Engineer: How does a nanobody grip a helical surface that mixes acidic side chains with greasy ones, each needing a different partner? The target is the HigA antitoxin of a HigAB toxin-antitoxin module from Chitinophagaceae.

Target sequence: MEHITSKKMYHETMAEIEAIMAKGSANLTPEDDEKLDRLSEAVEIWEAKHYPMPMKPDFKTVIYHVMITNGFNQTQLSEELRISKAYLSGLLKGSKNPNLDIVKSLHNRFHLDGNMLLDCV

Starting nanobody: QVKLEESGGGSVQTGGSLRLTCAASGRTSSNKVMGWFRQAPGKEREFVSGINLKYGYTGYADSVKGRFTISRDNAKNTVDLQMNSLKPEDTAIYYCAAAVLYVDYSDIGRYLYWGQGTQVTVSS

The predicted pose of the binder on its target:
């Protein structure tokens, strides 16, 4: 199965899925079904790292999502983001505010949408 | 192809409860989100509730928050909607829907598969 490696490739894959869906479920061929399965799985893998969250999450929800989708505990995530455990704990409790560096790190390392991240701060 | 089949609809008095079940069959592994929508006579189909099948995150329309609970059983390929404290304004045909992408639960145009609907009637 294809592996999505860029935001450009992600958008191209999404357009392909949408073209298949536009036929309507009653008009899908077995080949369409197989392609839809392959492409949706590729999209799922890519989105698990970036954000498939509903609506406008708060910042701690974004952090929990990253931990869950990557199998990280707080220690592991603090290491991935190159921040202290104390700072991460404060972000989760609401006693610390996110700064631009952590927003950039989430965007760059986990491919989360920058506009969504900025809406959370 | 995915087939969705709703069950559990019926008539109940104001304040009562019903539990709807949506059973999915076919190529269900591609489903990412399932949702419940409803349509009252003379109205547009509207979002009720949705669930992310992988992580279990849920969403609800404001009009049902605190009264309705969506849940999933991935082993059975079912999604349930527990409806408590029912009101006459909840009277509608309830539809189960499935999307193959992780999408805003309320975005009706992003759901590819739909059930045929089950009637819920709440009398005074």
């Amino acid at each position: 199965m294809e592996h999505i490696t860029s935001k450009k490739m992600y958008h191209e894959t999404m357009a392909e899925i949408e073209a298949i869906m536009a036929k309507g479920s009653a008009n899908l061929t077995p080949e369409d079904d197989e392609k839809l399965d392959r492409l949706s799985e590729a999209v799922e893998i890519w989105e698990a790292k970036h954000y498939p969250m509903p609506m406008k999450p708060d910042f701690k929800t974004v952090i929990y999502h990253v931990m869950i989708t990557n199998g990280f505990n707080q220690t592991q995530l603090s290491e991935e983001l190159r921040i202290s455990k104390a700072y991460l704990s404060g972000l989760l409790k609401g006693s610390k505010n996110p700064n631009l560096d952590i927003v950039k790190s989430l965007h760059n390392r986990f491919h989360l949408d920058g506009n969504m991240l900025l809406d959370c701060v | 192809q995915v087939k969705l089949e709703e069950s559990g609809g019926g008539s109940v008095q104001t304040g009562g409860s019903l539990r709807l079940t949506c059973a999915a069959s076919g190529r269900t592994s591609s489903n990412k989100v399932m949702g419940w929508f409803r349509q009252a006579p003379g109205k547009e189909r509207e979002f009720v509730s949705g669930i992310n099948l992988k992580y279990g995150y849920t969403g609800y329309a404001d009009s049902v928050k605190g009264r309705f609970t969506i849940s999933r059983d991935n082993a059975k390929n079912t999604v349930d909607l527990q409806m408590n404290s029912l009101k006459p304004e909840d009277t509608a045909i309830y539809y189960c829907a499935a999307a193959v992408l992780y999408v805003d639960y309320s975005d009706i145009g992003r759901y590819l598969y739909w059930g045929q609907g089950t009637q819920v009637t709440v009398s005074s």

Analyst: In the starting model, binder R27, K32, K54 and R110 pair with target acids, while CDR3 covers nonpolar helix residues. Numbering runs sequentially along each chain, not by an antibody scheme. However believable, every structure and binding effect here is computed, not measured.

Engineer: What comes of V to L at position 100, in CDR3?

Analyst: The variant is expected to be a weaker binder. V100 rests against target L36, whereas the leucine version has no reliable placement. Leucine is just as greasy but longer and branched further out, so shape may matter here.

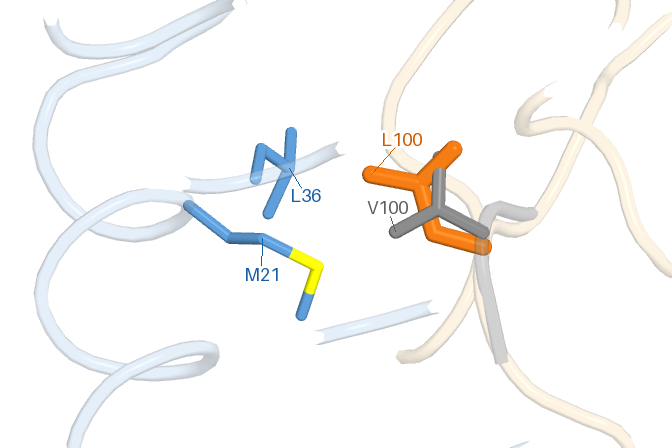
V to L at position 100 near target M21 and L36, with the old side chain gray, the new one orange and target residues blue. Each close-up shows one of several predicted models, with close polar atoms joined by dashes; the text counts only contacts that most of the models share.

Engineer: And V to L at position 100 together with V to I at position 103?

Analyst: The calculation disfavors the pair. Binder V103, also in CDR3, has no lasting target contact, and this variant's position is uncertain too. The extra methylene at 103 does not rescue the leucine.

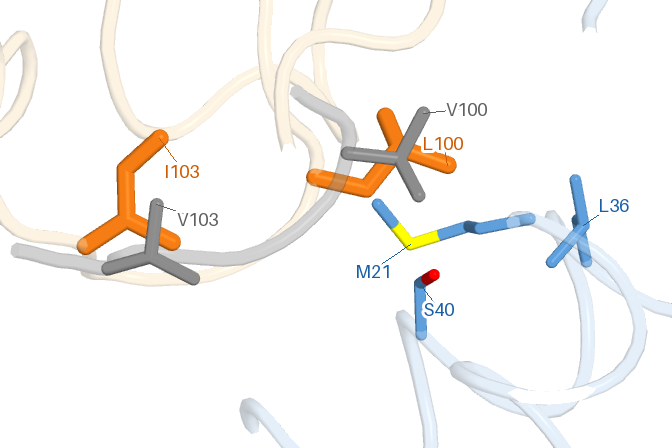
V to L at position 100 and V to I at position 103, with target M21, L36 and S40.

Engineer: Next, Y to F at position 55 in CDR2, with Y to D at position 105 in CDR3?

Analyst: The modelled interface deteriorates. Binder Y55 only grazes target H65, and Y105 has no stable partner. One loses a hydroxyl and the other trades its ring for a charge, but without a dependable pose neither can be singled out.

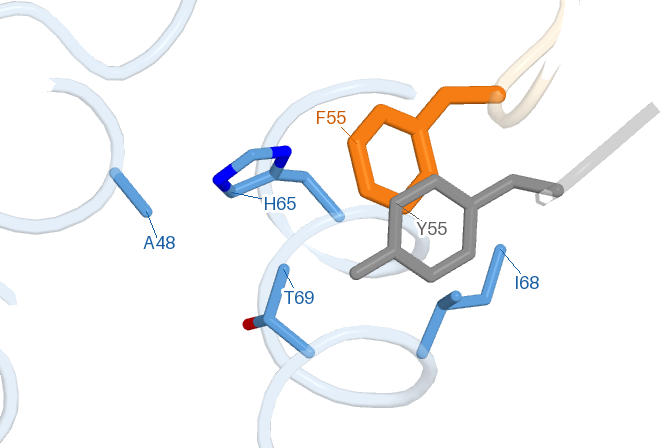
Y to F at position 55, with target A48, H65, I68 and T69.

Engineer: What about S to F at position 30 in CDR1, plus R to Y at position 110 in CDR3?

Analyst: That is expected to reduce affinity. Binder S30 hydrogen-bonds to target D37, and R110 forms a salt bridge with target E18. Phenylalanine cannot donate that bond and tyrosine lacks the charge, so either loss could explain why the model finds no settled arrangement.

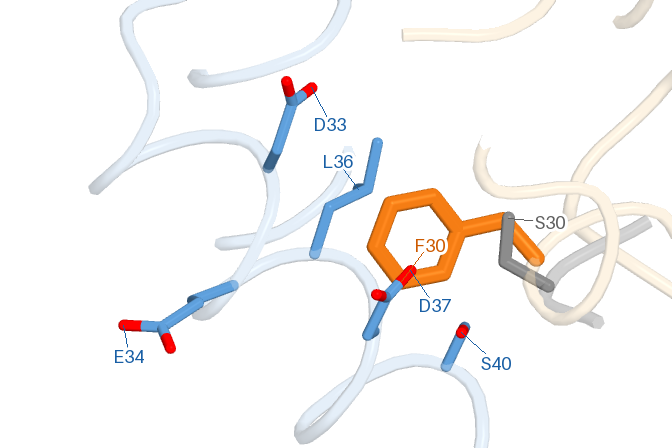
S to F at position 30, with target D33, L36, D37 and S40.

Engineer: How does T to P at position 58, in CDR2, fare?

Analyst: It is favored by the calculation and becomes the baseline. The threonine has no steady partner, while proline brushes target P57, T61 and H65. The nanobody shifts, packing its Y57 against target K56 and P57 and letting Q1 hydrogen-bond to the backbone of target L28. Proline restricts the backbone, which may help position its neighbor.

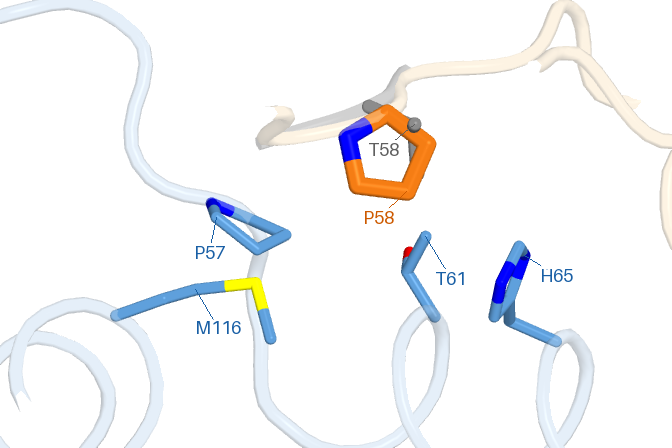
T to P at position 58, with target P57, T61, H65 and M116.

Engineer: With P58 in place, what does G to L at position 59 do?

Analyst: The design is less likely to bind, by the model. G59 in CDR2 holds no target contact, and the variant cannot be placed with certainty, so contacts give no explanation. Glycine's flexibility might be useful beside a rigid proline.

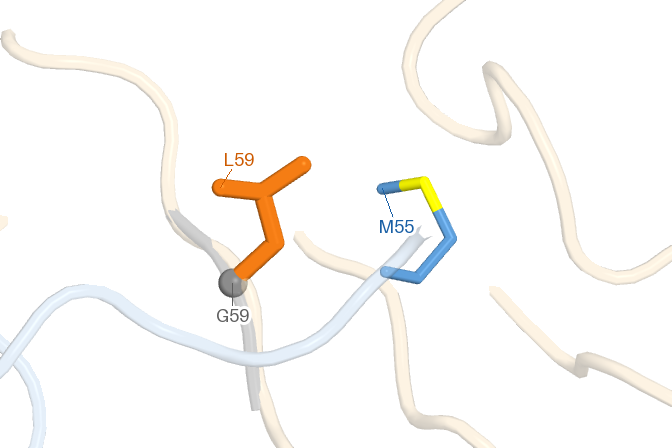
G to L at position 59, with target M55.

Engineer: And L to Y at position 112, in CDR3?

Analyst: This is expected to be a much weaker binder. The nanobody's L112 lies against target M21 and S25, and no reliable pose emerges with tyrosine. A broad ring with a polar tip may not fit where leucine does.

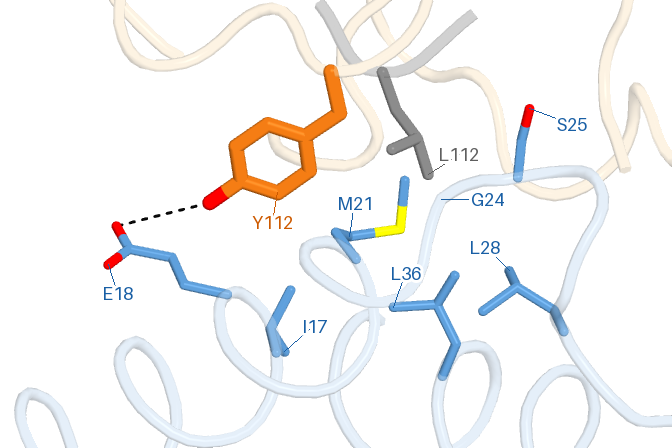
L to Y at position 112, with target I17, E18, M21, G24 and S25.

Engineer: What happens with Y to R at position 57, in CDR2?

Analyst: The modelled interface deteriorates sharply. Binder Y57 nestles among target M53, M55, K56, P57 and M116. Arginine would bring positive charge to a mostly nonpolar patch beside a lysine, a plausible reason that this complex stays unresolved.

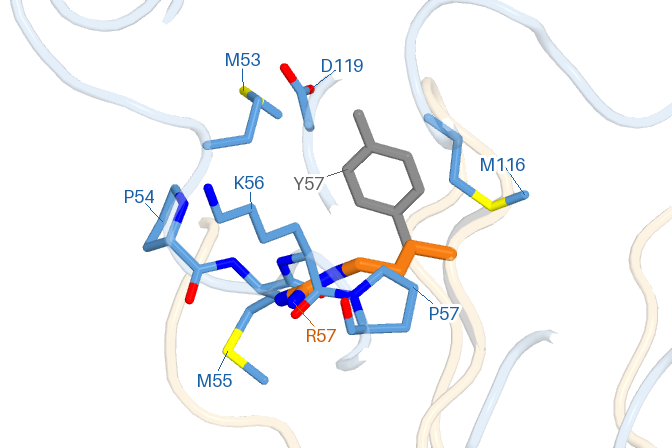
Y to R at position 57, with target M53, M55, K56, P57 and M116.

Engineer: Take S to K at position 30, with N to E at position 52 in CDR2.

Analyst: Together they are expected to reduce affinity. Binder S30 bonds to target D37, and N52 just skims target M53. Lysine could suit an aspartate but is far longer than serine, and glutamate adds negative charge against an acid-rich target. The pose is uncertain, and either could be responsible.

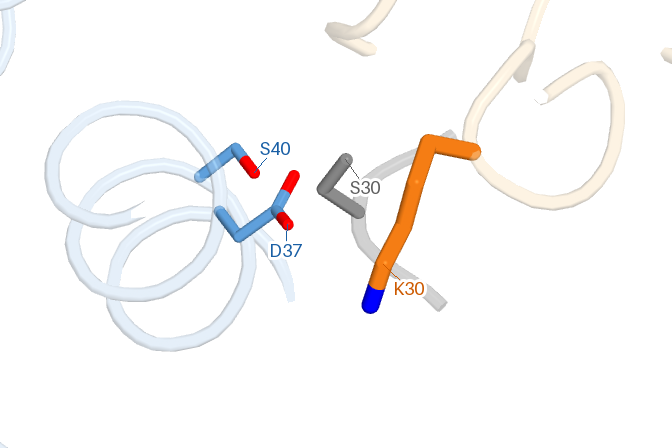
S to K at position 30, with target D37 and S40.

Engineer: How about P to Y at position 58, with R to K at position 110?

Analyst: The pair is expected to enhance affinity, and both mutations enter the baseline. Where proline only brushes target P57, T61 and H65, tyrosine packs against them. Binder K110 keeps the salt bridge to target E18. The larger ring is a tempting explanation, but the mutations arrive together and neither can claim the gain.

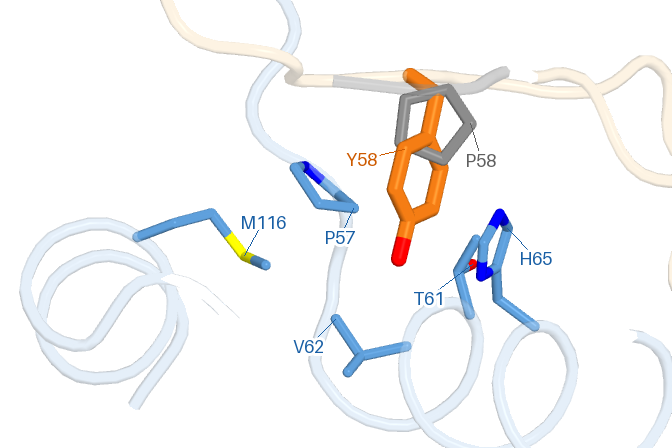
P to Y at position 58, with target P57, T61, V62, H65 and M116.

Engineer: From there, Y to W at position 55?

Analyst: The calculation disfavors it. Both rings lean on target M53, but the nanobody moves: its Q1 gains packing on target D33, while Y105 leaves target M55. The bulkier indole may be nudging CDR3 out of place.

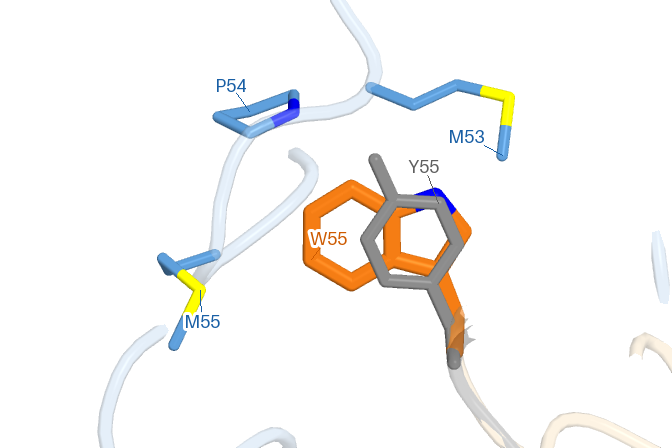
Y to W at position 55, with target M53, P54 and M55.

Engineer: And Y to H at position 58?

Analyst: Histidine makes the design less likely to bind, by the model. It keeps none of tyrosine's packing on target P57, T61 and H65. As the pose shifts, binder Y55 also loses target M53, Y57 loses M116 and Y105 loses M55. The smaller, more polar ring seems unable to steady this patch.

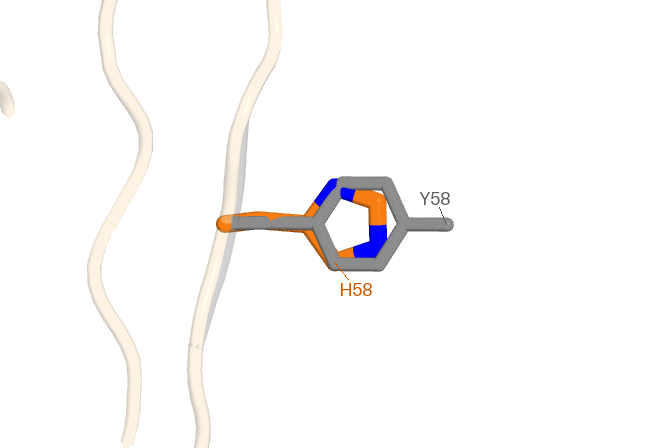
Y to H at position 58, with no target residue near enough to draw.

Engineer: What of L to Y at position 101 and Y to F at position 113, both in CDR3?

Analyst: They are strongly disfavored by the calculation. Binder L101 sits among target M14, I17 and V43, and Y113 rests on target S25. Tyrosine may crowd that greasy cluster, or the hydroxyl at 113 may be missed. With no trustworthy pose and both changed at once, the cause stays open.

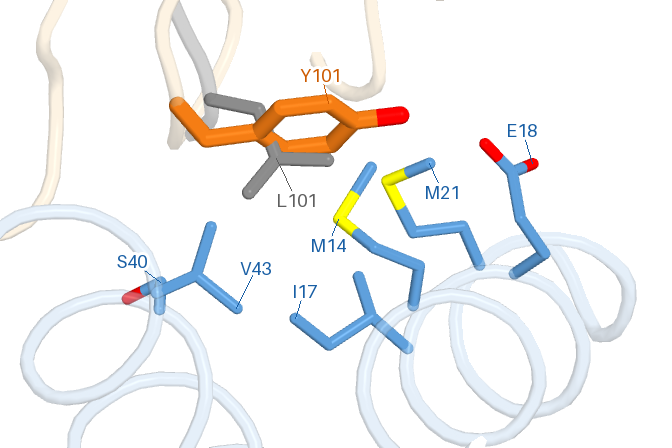
L to Y at position 101, with target M14, I17, M21 and V43.

Engineer: What does G to L at position 59 do on the baseline carrying Y58 and K110?

Analyst: The modelled interface improves greatly, and L59 joins the baseline. Glycine has no steady partner and leucine only grazes target E80 and R109, but the nanobody repositions. Its Y55 and Y57 leave target M53, Y55 packs on H65, and N52 hydrogen-bonds to the backbone of target T69. Packing on target D33 passes from binder R27 to Q1. The gain probably comes from this rearrangement. The same mutation is disfavored with P58 and R110, so its effect depends on context.

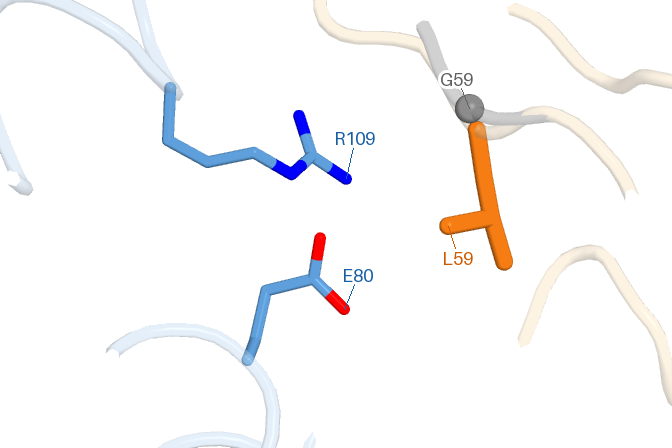
G to L at position 59, with target E80 and R109.

Engineer: And Y to F at position 55, on its own?

Analyst: The result is expected to be a far weaker binder. Either ring packs on target H65 and T69, yet binder V100 loses its backbone hydrogen bond to target S40. The hydroxyl appears to matter, though it has no evident partner, and the contacts do not account for so large a drop.

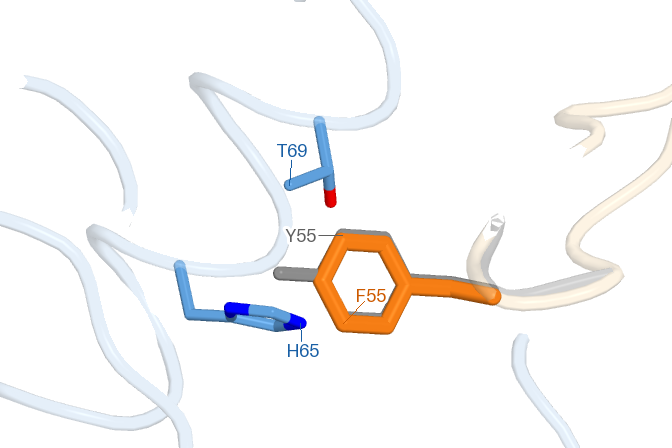
Y to F at position 55, with target H65 and T69.

Engineer: Which design comes out best overall?

Analyst: The one with T to Y at position 58, G to L at position 59 and R to K at position 110. It is expected to be a much stronger binder than the start, and its modelled interface is well defined.

Final nanobody: QVKLEESGGGSVQTGGSLRLTCAASGRTSSNKVMGWFRQAPGKEREFVSGINLKYGYYLYADSVKGRFTISRDNAKNTVDLQMNSLKPEDTAIYYCAAAVLYVDYSDIGKYLYWGQGTQVTVSS

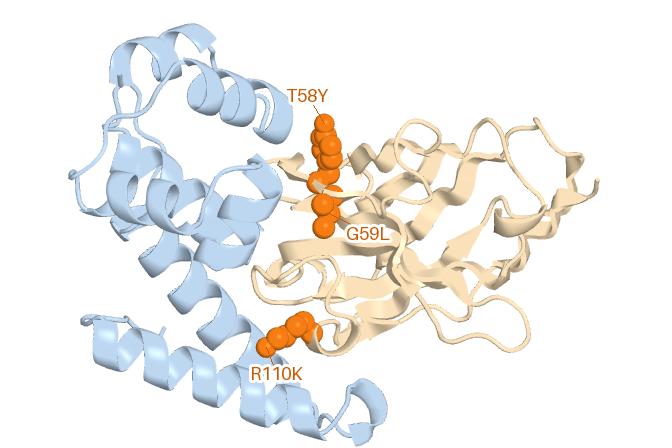
The whole final complex, with the target pale blue, the binder pale orange and side chains that differ from the start as orange spheres.

Engineer: So what does this target want from a binder?

Analyst: The predictions favor positive charges and hydrogen-bond donors along its acidic helix: binder R27 and S30 at target D37, and K32, K54 and Y102 at E44. They favor aliphatic side chains on the greasy patch, with binder V100 on target M21 and L36, L101 on M14 and I17, and L112 on M21 and S25.

In CDR2 they favor tyrosines, which can both pack and hydrogen-bond. In the final pose, binder Y55 and Y57 cover target H65 and T69, while Y58 now engages R109 and H111, with L59 favored beside it. Binder D104 and Y105 add hydrogen bonds to target Q76 and N70. Many of these positions are never varied alone, so their roles rest on the modelled contacts.

The rounds argue against leucine at binder position 100, tyrosine at 112, arginine at 57, histidine at 58, and phenylalanine or tryptophan at 55. Each verdict belongs to its baseline, since a mutation disfavored in one setting can be favored in another.